Reading a nanobody's interface with tubulin-specific chaperone A

A glutamate stands out on the helical face of tubulin-specific chaperone A, the target here, taken from the fungal group leotiomyceta. In the starting model, polar and greasy side chains of a nanobody binder crowd around it. All structures and outcomes that follow are computed, with no affinity measurement behind them.

The target sequence is MAPPSALNIATQSVNRLVREESYYHKEQTSQEARIKKLQDEIAANSPDLDSNAPYVLKQEQTALEETKAVFGPLIDRIAGAVQKLEEQIAISESEGSASEEDLKKAKEALENGKKVTETV

The starting nanobody is EVQLQASGGGLVQAGGSLRLSCAASRSLDDMLRIGWYRQAPGKQRELVASILGIDYTFYPDSVKGRFAISRDNAENTVYLQMNSLKPEDTAVYYCNTKDFDSRDFWGQGTQVTVSS

In silico complex, binder last:
Amino acid sequence: MAPPSALNIATQSVNRLVREESYYHKEQTSQEARIKKLQDEIAANSPDLDSNAPYVLKQEQTALEETKAVFGPLIDRIAGAVQKLEEQIAISESEGSASEEDLKKAKEALENGKKVTETV
Amino acid sequence: EVQLQASGGGLVQAGGSLRLSCAASRSLDDMLRIGWYRQAPGKQRELVASILGIDYTFYPDSVKGRFAISRDNAENTVYLQMNSLKPEDTAVYYCNTKDFDSRDFWGQGTQVTVSS
């Protein structure tokens, strides 16, 4: 396979980062649900509760903090990747150096990246 | 399915260094989170380093400043550089990845033993 062009690299960068953003929102929702369930079980003082439950809760709370901390840097990185992709689209259109398919993929990635940075 | 092969463990004197490697059977770009964990006898498994997304790294205080996680995407390999090793770092070390479908994959452990 031929090495990826600068346009394709910039396209893939935006797509990867947007996918990460979507997943971290799903992960945060899942983490919050697990934390609430553990908190309720500990508060109910169930006799069958694993003796490690308070330790597991602390681990889950740390993981949630880790996930929440990602969004600031991630949004900044998406904005930078979007800017680079805009530049590569403009270069490719000026030079006529990219296929119609690659330009379509690039413009779709650009739209998705802009949506993410606009919801901040 | 992802296969992970961890290596690089061994016996080292306190104050010494080791570098662990974890070779993945799939591209690391397909992974949301990459981590190293350890488990000493009689203790709970604990995280020692992770990379979230492309390059956001996390370390617990017990190893911060001494351990460094990195990856080489061309080799599909994750590394853990461990410096200033202490006897309490003695454990089996495991690498782990999580993909974008929330599936966890674990490698075989590699033993690290730090003598005084």

Numbering runs sequentially along each chain and follows no antibody scheme. That glutamate is the target's Glu66, met by the binder's Arg33, Ser50, Leu52 and Phe58. The binder's Phe100 lies over a second patch, around the target's Arg16 and Glu20. Every swap is in the binder, and each candidate is compared with the reference, the best design so far.

Does a candidate with S50M and D55V, both in CDR2, hold the target as well as before? No, it is predicted to hold far less well. Ser50 donates a hydrogen bond to the target's Glu66, and Asp55 forms a salt bridge with its Arg77. Methionine and valine can do neither, and no reliable complex emerges. Either loss could be responsible, and the starting design remains the reference.

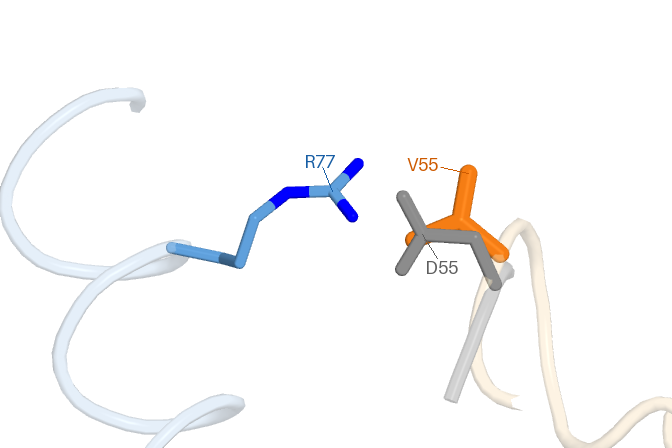
D55V is shown near Arg77, with the old side chain in gray, the new one in orange and target residues in blue. Here and below, any dashes link polar atoms that lie close in one sampled model; only those that persist from model to model count as bonds in the text.

Would Y56R with F58E, also in CDR2, hurt the binder's grip? Yes, predicted binding weakens greatly. Tyr56 rests on the target's Val70, and Phe58 on its Thr62 and Glu66. The candidate has no trustworthy placement, but charges are plausibly poor substitutes for these rings, especially an acid beside Glu66.

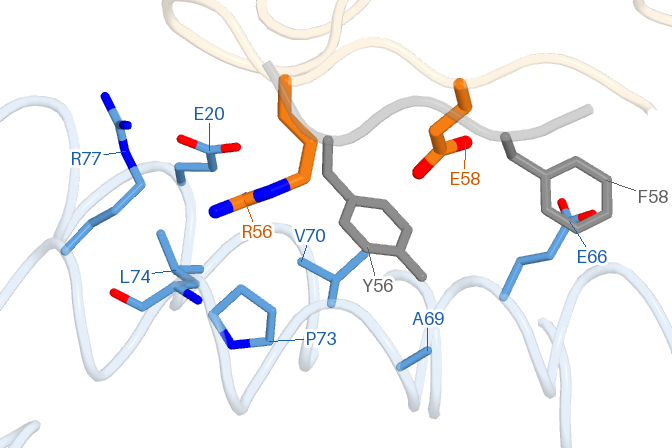
Y56R and F58E are shown with target residues including Glu66, Val70 and Arg77.

Is the binder improved by R33K in CDR1 with F58L in CDR2? It appears not; modelled binding is far worse. The swaps look conservative, yet lysine lacks the broad charged group with which Arg33 pairs with the target's Glu66, and leucine lacks the flat face of Phe58. With no dependable model of the complex, we cannot say which difference matters.

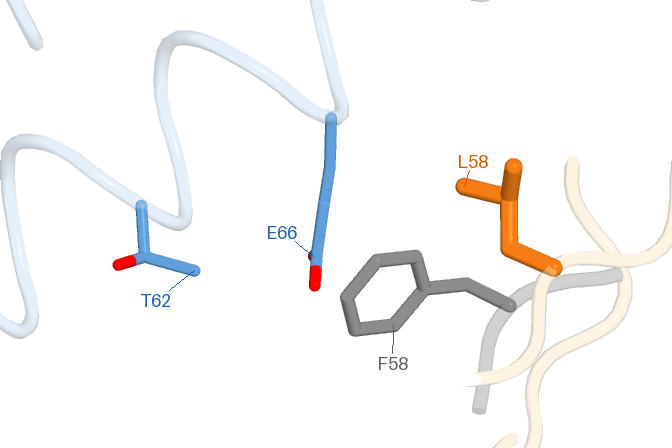
F58L is shown beside the target's Thr62 and Glu66.

How should we categorise Y56M with the CDR3 swap K98I? It is strongly affinity-reducing, by prediction. Tyr56 covers the target's Val70, while Lys98 only grazes its Tyr23. Exchanging a ring for a flexible chain may be costly, as may putting a branched side chain into CDR3, but the candidate's position is too uncertain to tell.

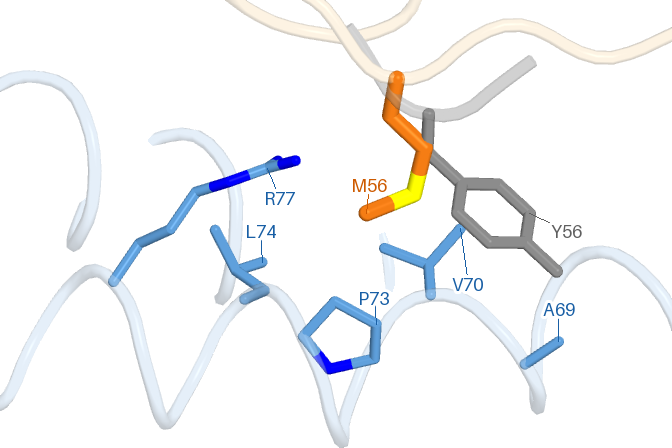
Y56M is shown with the target's Ala69, Val70, Pro73, Leu74 and Arg77.

Could we order L52H, in CDR2, without worrying about losing binding? Yes, binding is expected to improve. Leu52 sits against the target's Tyr24, Glu66 and Val70. Histidine keeps that packing and adds hydrogen bonds to Tyr24 and Glu66, so a compact polar ring seems to suit this partly polar spot. The binder's Tyr56 also gains a hydrogen bond to the backbone of the target's Ala69, although the backbones of binder residues Leu32 and Gly53 lose theirs to Tyr24. This candidate becomes the reference.

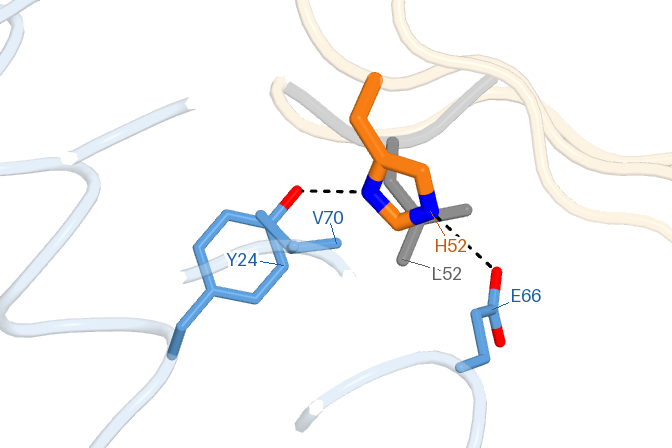
L52H is shown among the target's Tyr24, Glu66 and Val70.

Is D55Q, in CDR2, predicted to strengthen or weaken binding? It is predicted to weaken it. Glutamine still touches the target's Arg77, but being neutral it cannot keep the salt bridge made by Asp55. The bond from the binder's Tyr56 to the target's Ala69 goes too. Since this swap comes alone, we can infer that the charge is useful in this reference.

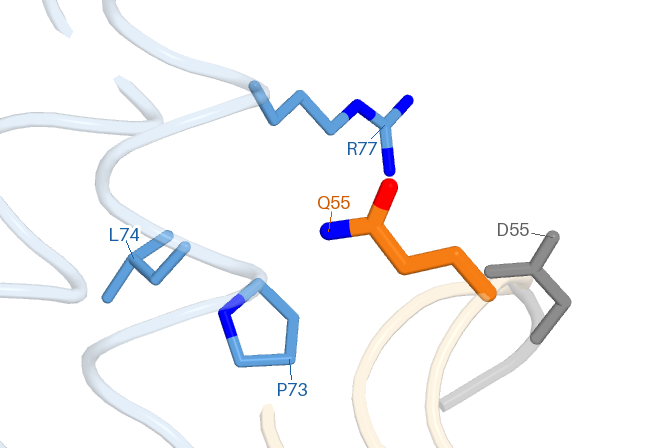
D55Q is shown near the target's Pro73, Leu74 and Arg77.

Does the binder hold on as well with R33M in CDR1 and F100V in CDR3? No, its predicted hold is much weaker. Methionine gives up the salt bridge to the target's Glu66, and valine is probably too small to span its Arg16, Arg19 and Glu20 as Phe100 does. Both patches are disturbed at once, and no convincing complex forms.

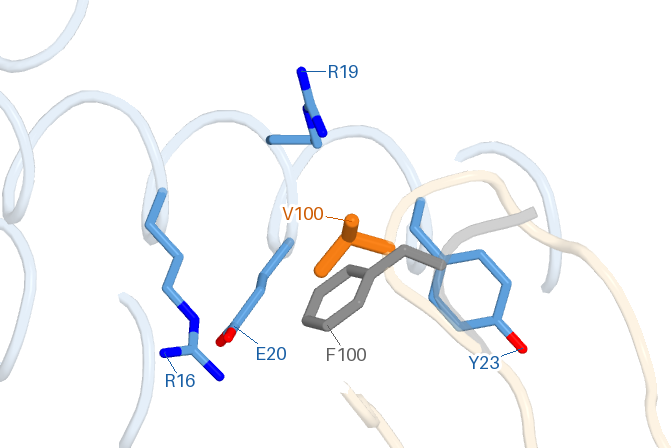
F100V is shown against the target's Arg16, Arg19, Glu20 and Tyr23.

Would Y56F in CDR2 with F100W in CDR3 loosen the grip? No, it is predicted to tighten it. Phe56 gives up the hydroxyl's bond to the target's Ala69 but still covers Ala69, Val70 and Pro73, a nonpolar stretch. Trp100 keeps the contacts with the target's Arg16, Arg19 and Glu20 and extends to Tyr23. Elsewhere, the binder's Arg33 settles against Glu66, and its Ser102 forms hydrogen bonds with the target's Tyr23 and Glu27. The larger ring may help, though neither swap is tested alone. Both enter the reference.

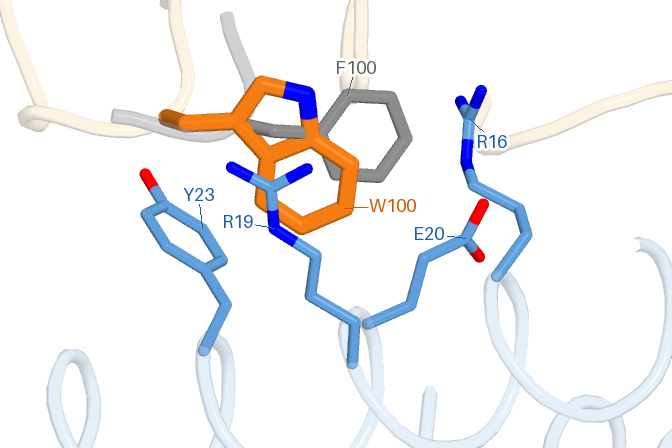
F100W is shown against the target's Arg16, Arg19, Glu20 and Tyr23.

Is the binder improved by G53D in CDR2 with K98H in CDR3? It appears so, in the prediction. Gly53 hardly reaches the target's Arg77, whereas Asp53 makes a salt bridge with its Arg16, despite lying against the like-charged Glu20. Lys98 only skims the target's Tyr23 and Glu27, whereas His98 rests on Tyr23 and hydrogen bonds to it.

The neighbours respond as well. The binder's Ile54 now meets the target's Pro73 and Leu74 and makes a backbone hydrogen bond to Arg77, while Trp100 leaves Tyr23 and Ser102 loses its bonds. The gain belongs to the pair, and both swaps are carried forward.

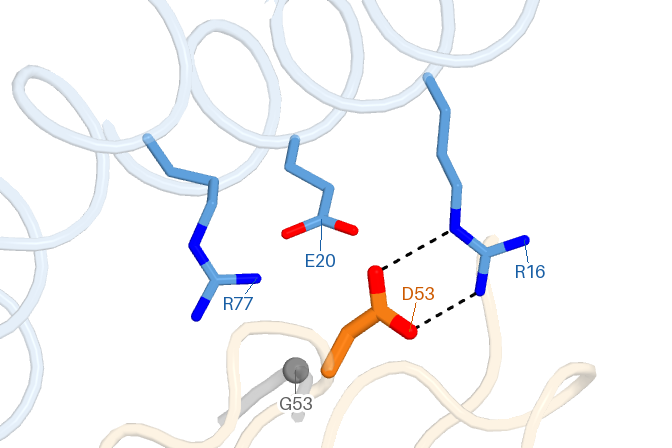
G53D is shown with the target's Arg16, Glu20 and Arg77.

Where does L32E in CDR1 with F56L in CDR2 fall? It is computed to be affinity-reducing. Leu32 lies across the target's Glu20, Tyr23 and Tyr24. Glutamate keeps the tyrosines and bonds to Tyr24 but leaves Glu20, perhaps repelled. Leu56 keeps the target's Val70 and Pro73 but not Ala69. The binder's Phe58 picks up Ala69, and its Trp100 and Ser102 regain Tyr23, yet Arg33 loses its salt bridge with Glu66 and other contacts slip. That trade may explain the decline.

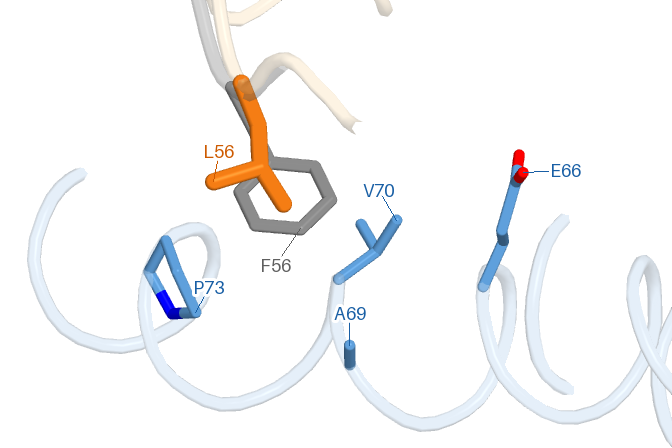
F56L is shown beside the target's Glu66, Ala69, Val70 and Pro73.

Is L32I alone safe to order? Yes, predicted binding holds about steady. Isoleucine covers the target's Glu20, Tyr23 and Tyr24 just as leucine does, suggesting that this CDR1 position accepts either branching pattern. With no clear gain, the reference keeps Leu32.

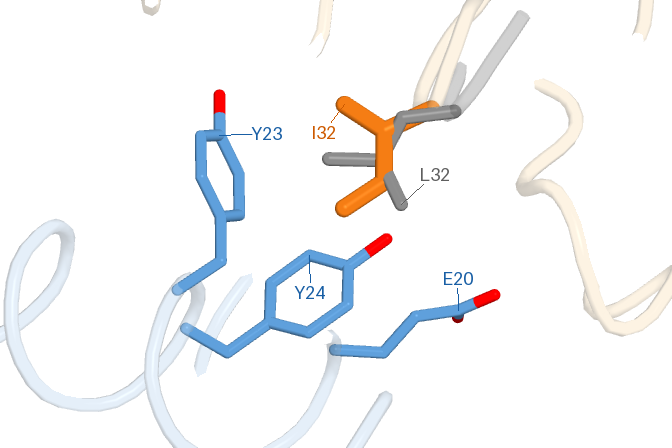
L32I is shown against the target's Glu20, Tyr23 and Tyr24.

Do H52Y and I54Y, both in CDR2, strengthen or weaken binding? Together they are predicted to weaken it. Tyr52 still bonds to the target's Glu66 and touches Val70, but loses the histidine's contact with Tyr24. Tyr54 covers the target's Pro73, Leu74 and Arg77 without the backbone bond that Ile54 makes to Arg77. The binder's Leu32 also parts from Tyr24, and its Asp53 from Glu20, so the bulkier rings may be displacing the loops.

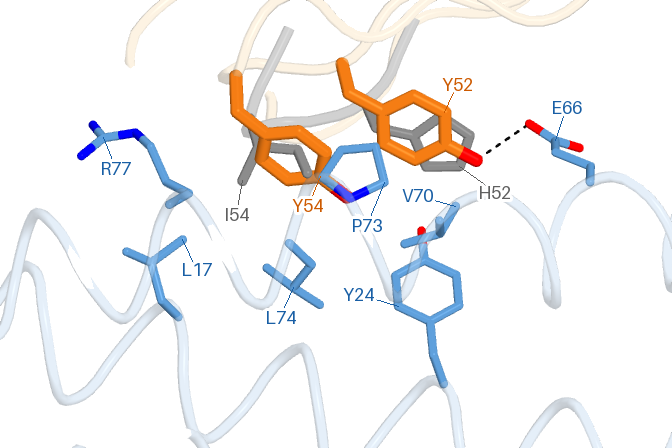
H52Y and I54Y are shown with target residues including Tyr24, Glu66, Pro73 and Arg77.

Does a candidate with M31F and L32I, in CDR1, still hold the target as well? Yes, about as well, in the model. Neither methionine nor phenylalanine at position 31 makes a lasting contact in this setting, and Ile32 reproduces the packing of leucine. The binder's His98 loses its hydrogen bond to the target's Tyr23 at no evident cost. The reference is unchanged.

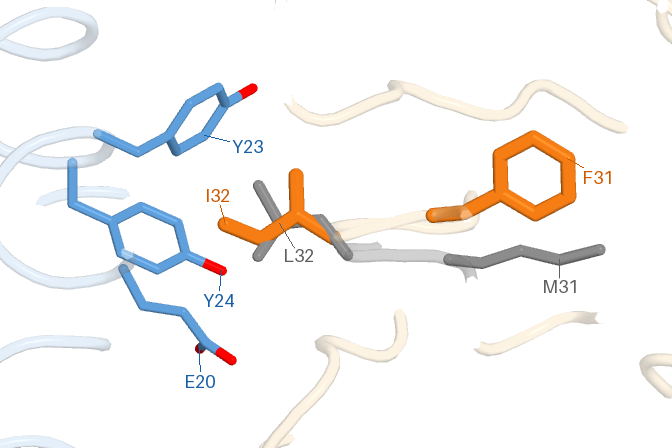
M31F and L32I are shown near the target's Glu20, Tyr23 and Tyr24.

Would L32I with the CDR3 swap H98R hurt the grip? No, binding is expected to stay about level. Ile32 again stands in for leucine, while Arg98 exchanges the histidine's hold on the target's Tyr23 for a salt bridge with its Glu27. The binder's Ser102 bonds to both those residues, and its framework residue Gln44 loses a backbone bond to the target's Tyr55. The changes seem to cancel, so neither swap is kept.

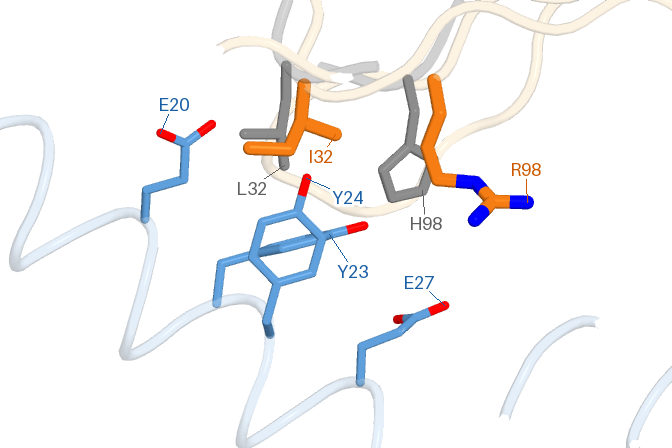
L32I and H98R are shown with the target's Glu20, Tyr23, Tyr24 and Glu27.

Is the binder improved by L32I with I34L, also in CDR1? It appears not; predicted binding hardly changes. Position 32 keeps its contacts, and position 34 has no persistent one with either side chain. The binder's Ser102 gains a bond to the target's Glu27, while its Gln44 and His98 lose theirs to Tyr55 and Tyr23. These bonds seem to come and go cheaply, and the reference stands.

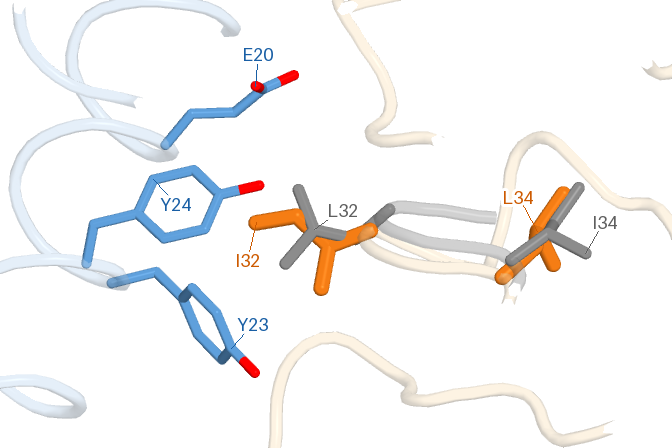
L32I and I34L are shown near the target's Glu20, Tyr23 and Tyr24.

What category fits F58K, in CDR2? It is sharply affinity-reducing in the prediction. Phe58 spreads over the target's Thr62, Glu65 and Glu66. Lysine might seem a natural partner for those acids, yet it only leans on Glu66 and forms no salt bridge. The binder's Gln44 also loses its bond to the target's Tyr55. This lone swap suggests that the ring's broad surface matters more than an opposite charge.

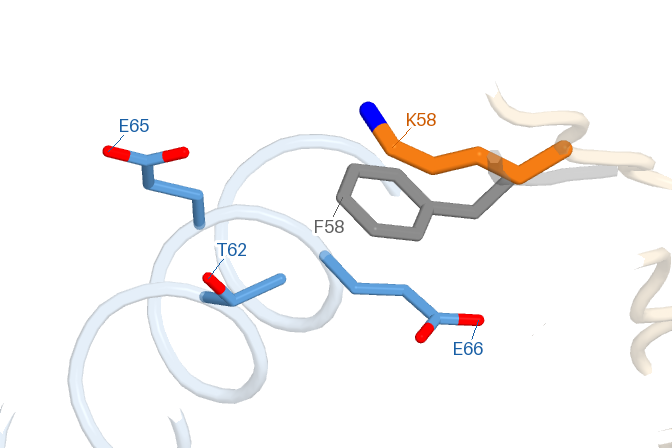
F58K is shown beside the target's Thr62, Glu65 and Glu66.

Could we order S50L in CDR2 with S102H in CDR3 and expect to keep binding? No, predicted binding drops steeply. Leu50 touches the target's Glu66 but cannot hydrogen bond to it as serine does. Ser102 merely brushes the target's Tyr23, whereas His102 meets Tyr23, Lys26 and Glu27 and bonds to Glu27. The binder's Arg33 gains a salt bridge with Glu27, while its Leu32, Gln44 and Phe58 all lose contacts. Crowding Glu66 with a greasy group is a plausible cause, though it is not isolated here.

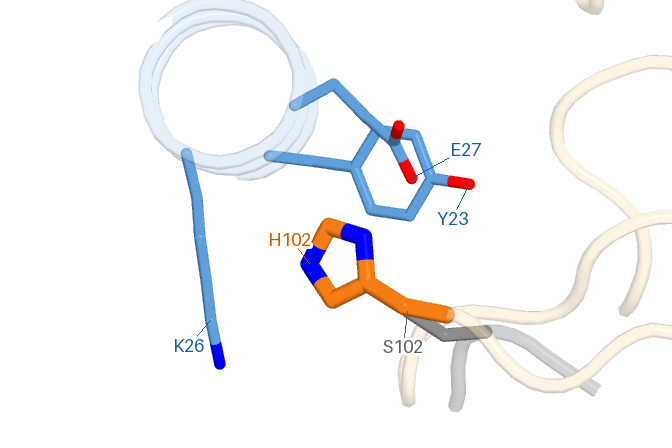
S102H is shown with the target's Tyr23, Lys26 and Glu27.

Do D53E and F58L, both in CDR2, strengthen or weaken binding? They are predicted to weaken it greatly, leaving no credible complex. Glutamate lengthens the acid that pairs with the target's Arg16 close to Glu20, and leucine removes the ring over its Thr62, Glu65 and Glu66. Every replacement of Phe58 has come with a large decline, so we cannot assume that Glu53 is at fault.

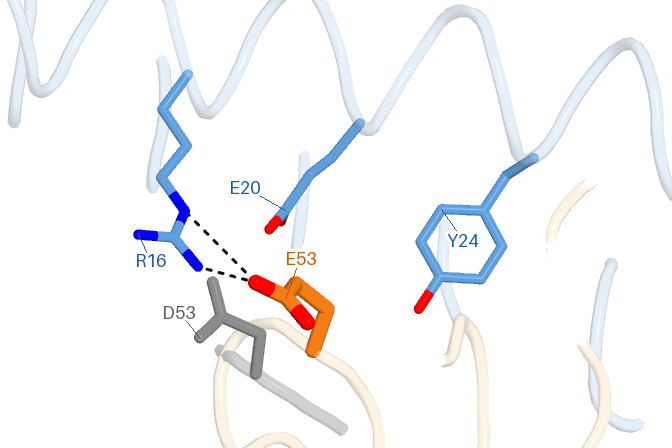
D53E is shown with the target's Arg16, Glu20 and Tyr24.

The best design overall therefore carries L52H, G53D, Y56F, K98H and F100W. It is predicted to bind far better than the start, with a confidently modelled interface.

Its sequence is EVQLQASGGGLVQAGGSLRLSCAASRSLDDMLRIGWYRQAPGKQRELVASIHDIDFTFYPDSVKGRFAISRDNAENTVYLQMNSLKPEDTAVYYCNTHDWDSRDFWGQGTQVTVSS

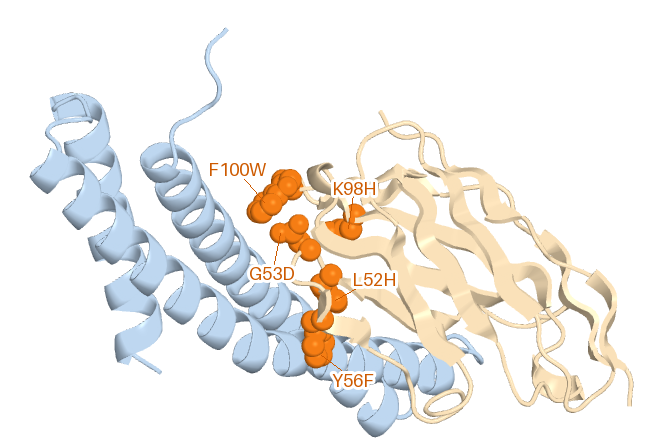
The whole final complex is shown with the target in pale blue, the binder in pale orange and the side chains that differ from the start as orange spheres.

So what does this target want from a binder? Around its Glu66, the predictions favor Arg33 for charge, a small hydrogen bond donor at Ser50, a compact polar ring at His52 that also reaches the target's Tyr24, and the aromatic face of Phe58. The single swaps at positions 52 and 58 give the clearest evidence.

Along the target's nonpolar stretch from Ala69 to Leu74, they favor the binder's Phe56 and Ile54. Asp55 is worth keeping, although its salt bridge with Arg77 is not among the final design's main contacts. Across the target's Arg16 to Tyr24, they favor an acid at binder position 53, a large ring at 100 and leucine or isoleucine at 32, with histidine or arginine serving at 98.

The predictions argue against replacing Phe58 and against neutralising Asp55. Less directly, since these swaps come in pairs, they also discourage removing the binder's polar partners for Glu66, shrinking the rings at 56 and 100, putting an acid at 32, and adding bulk at 52 and 54.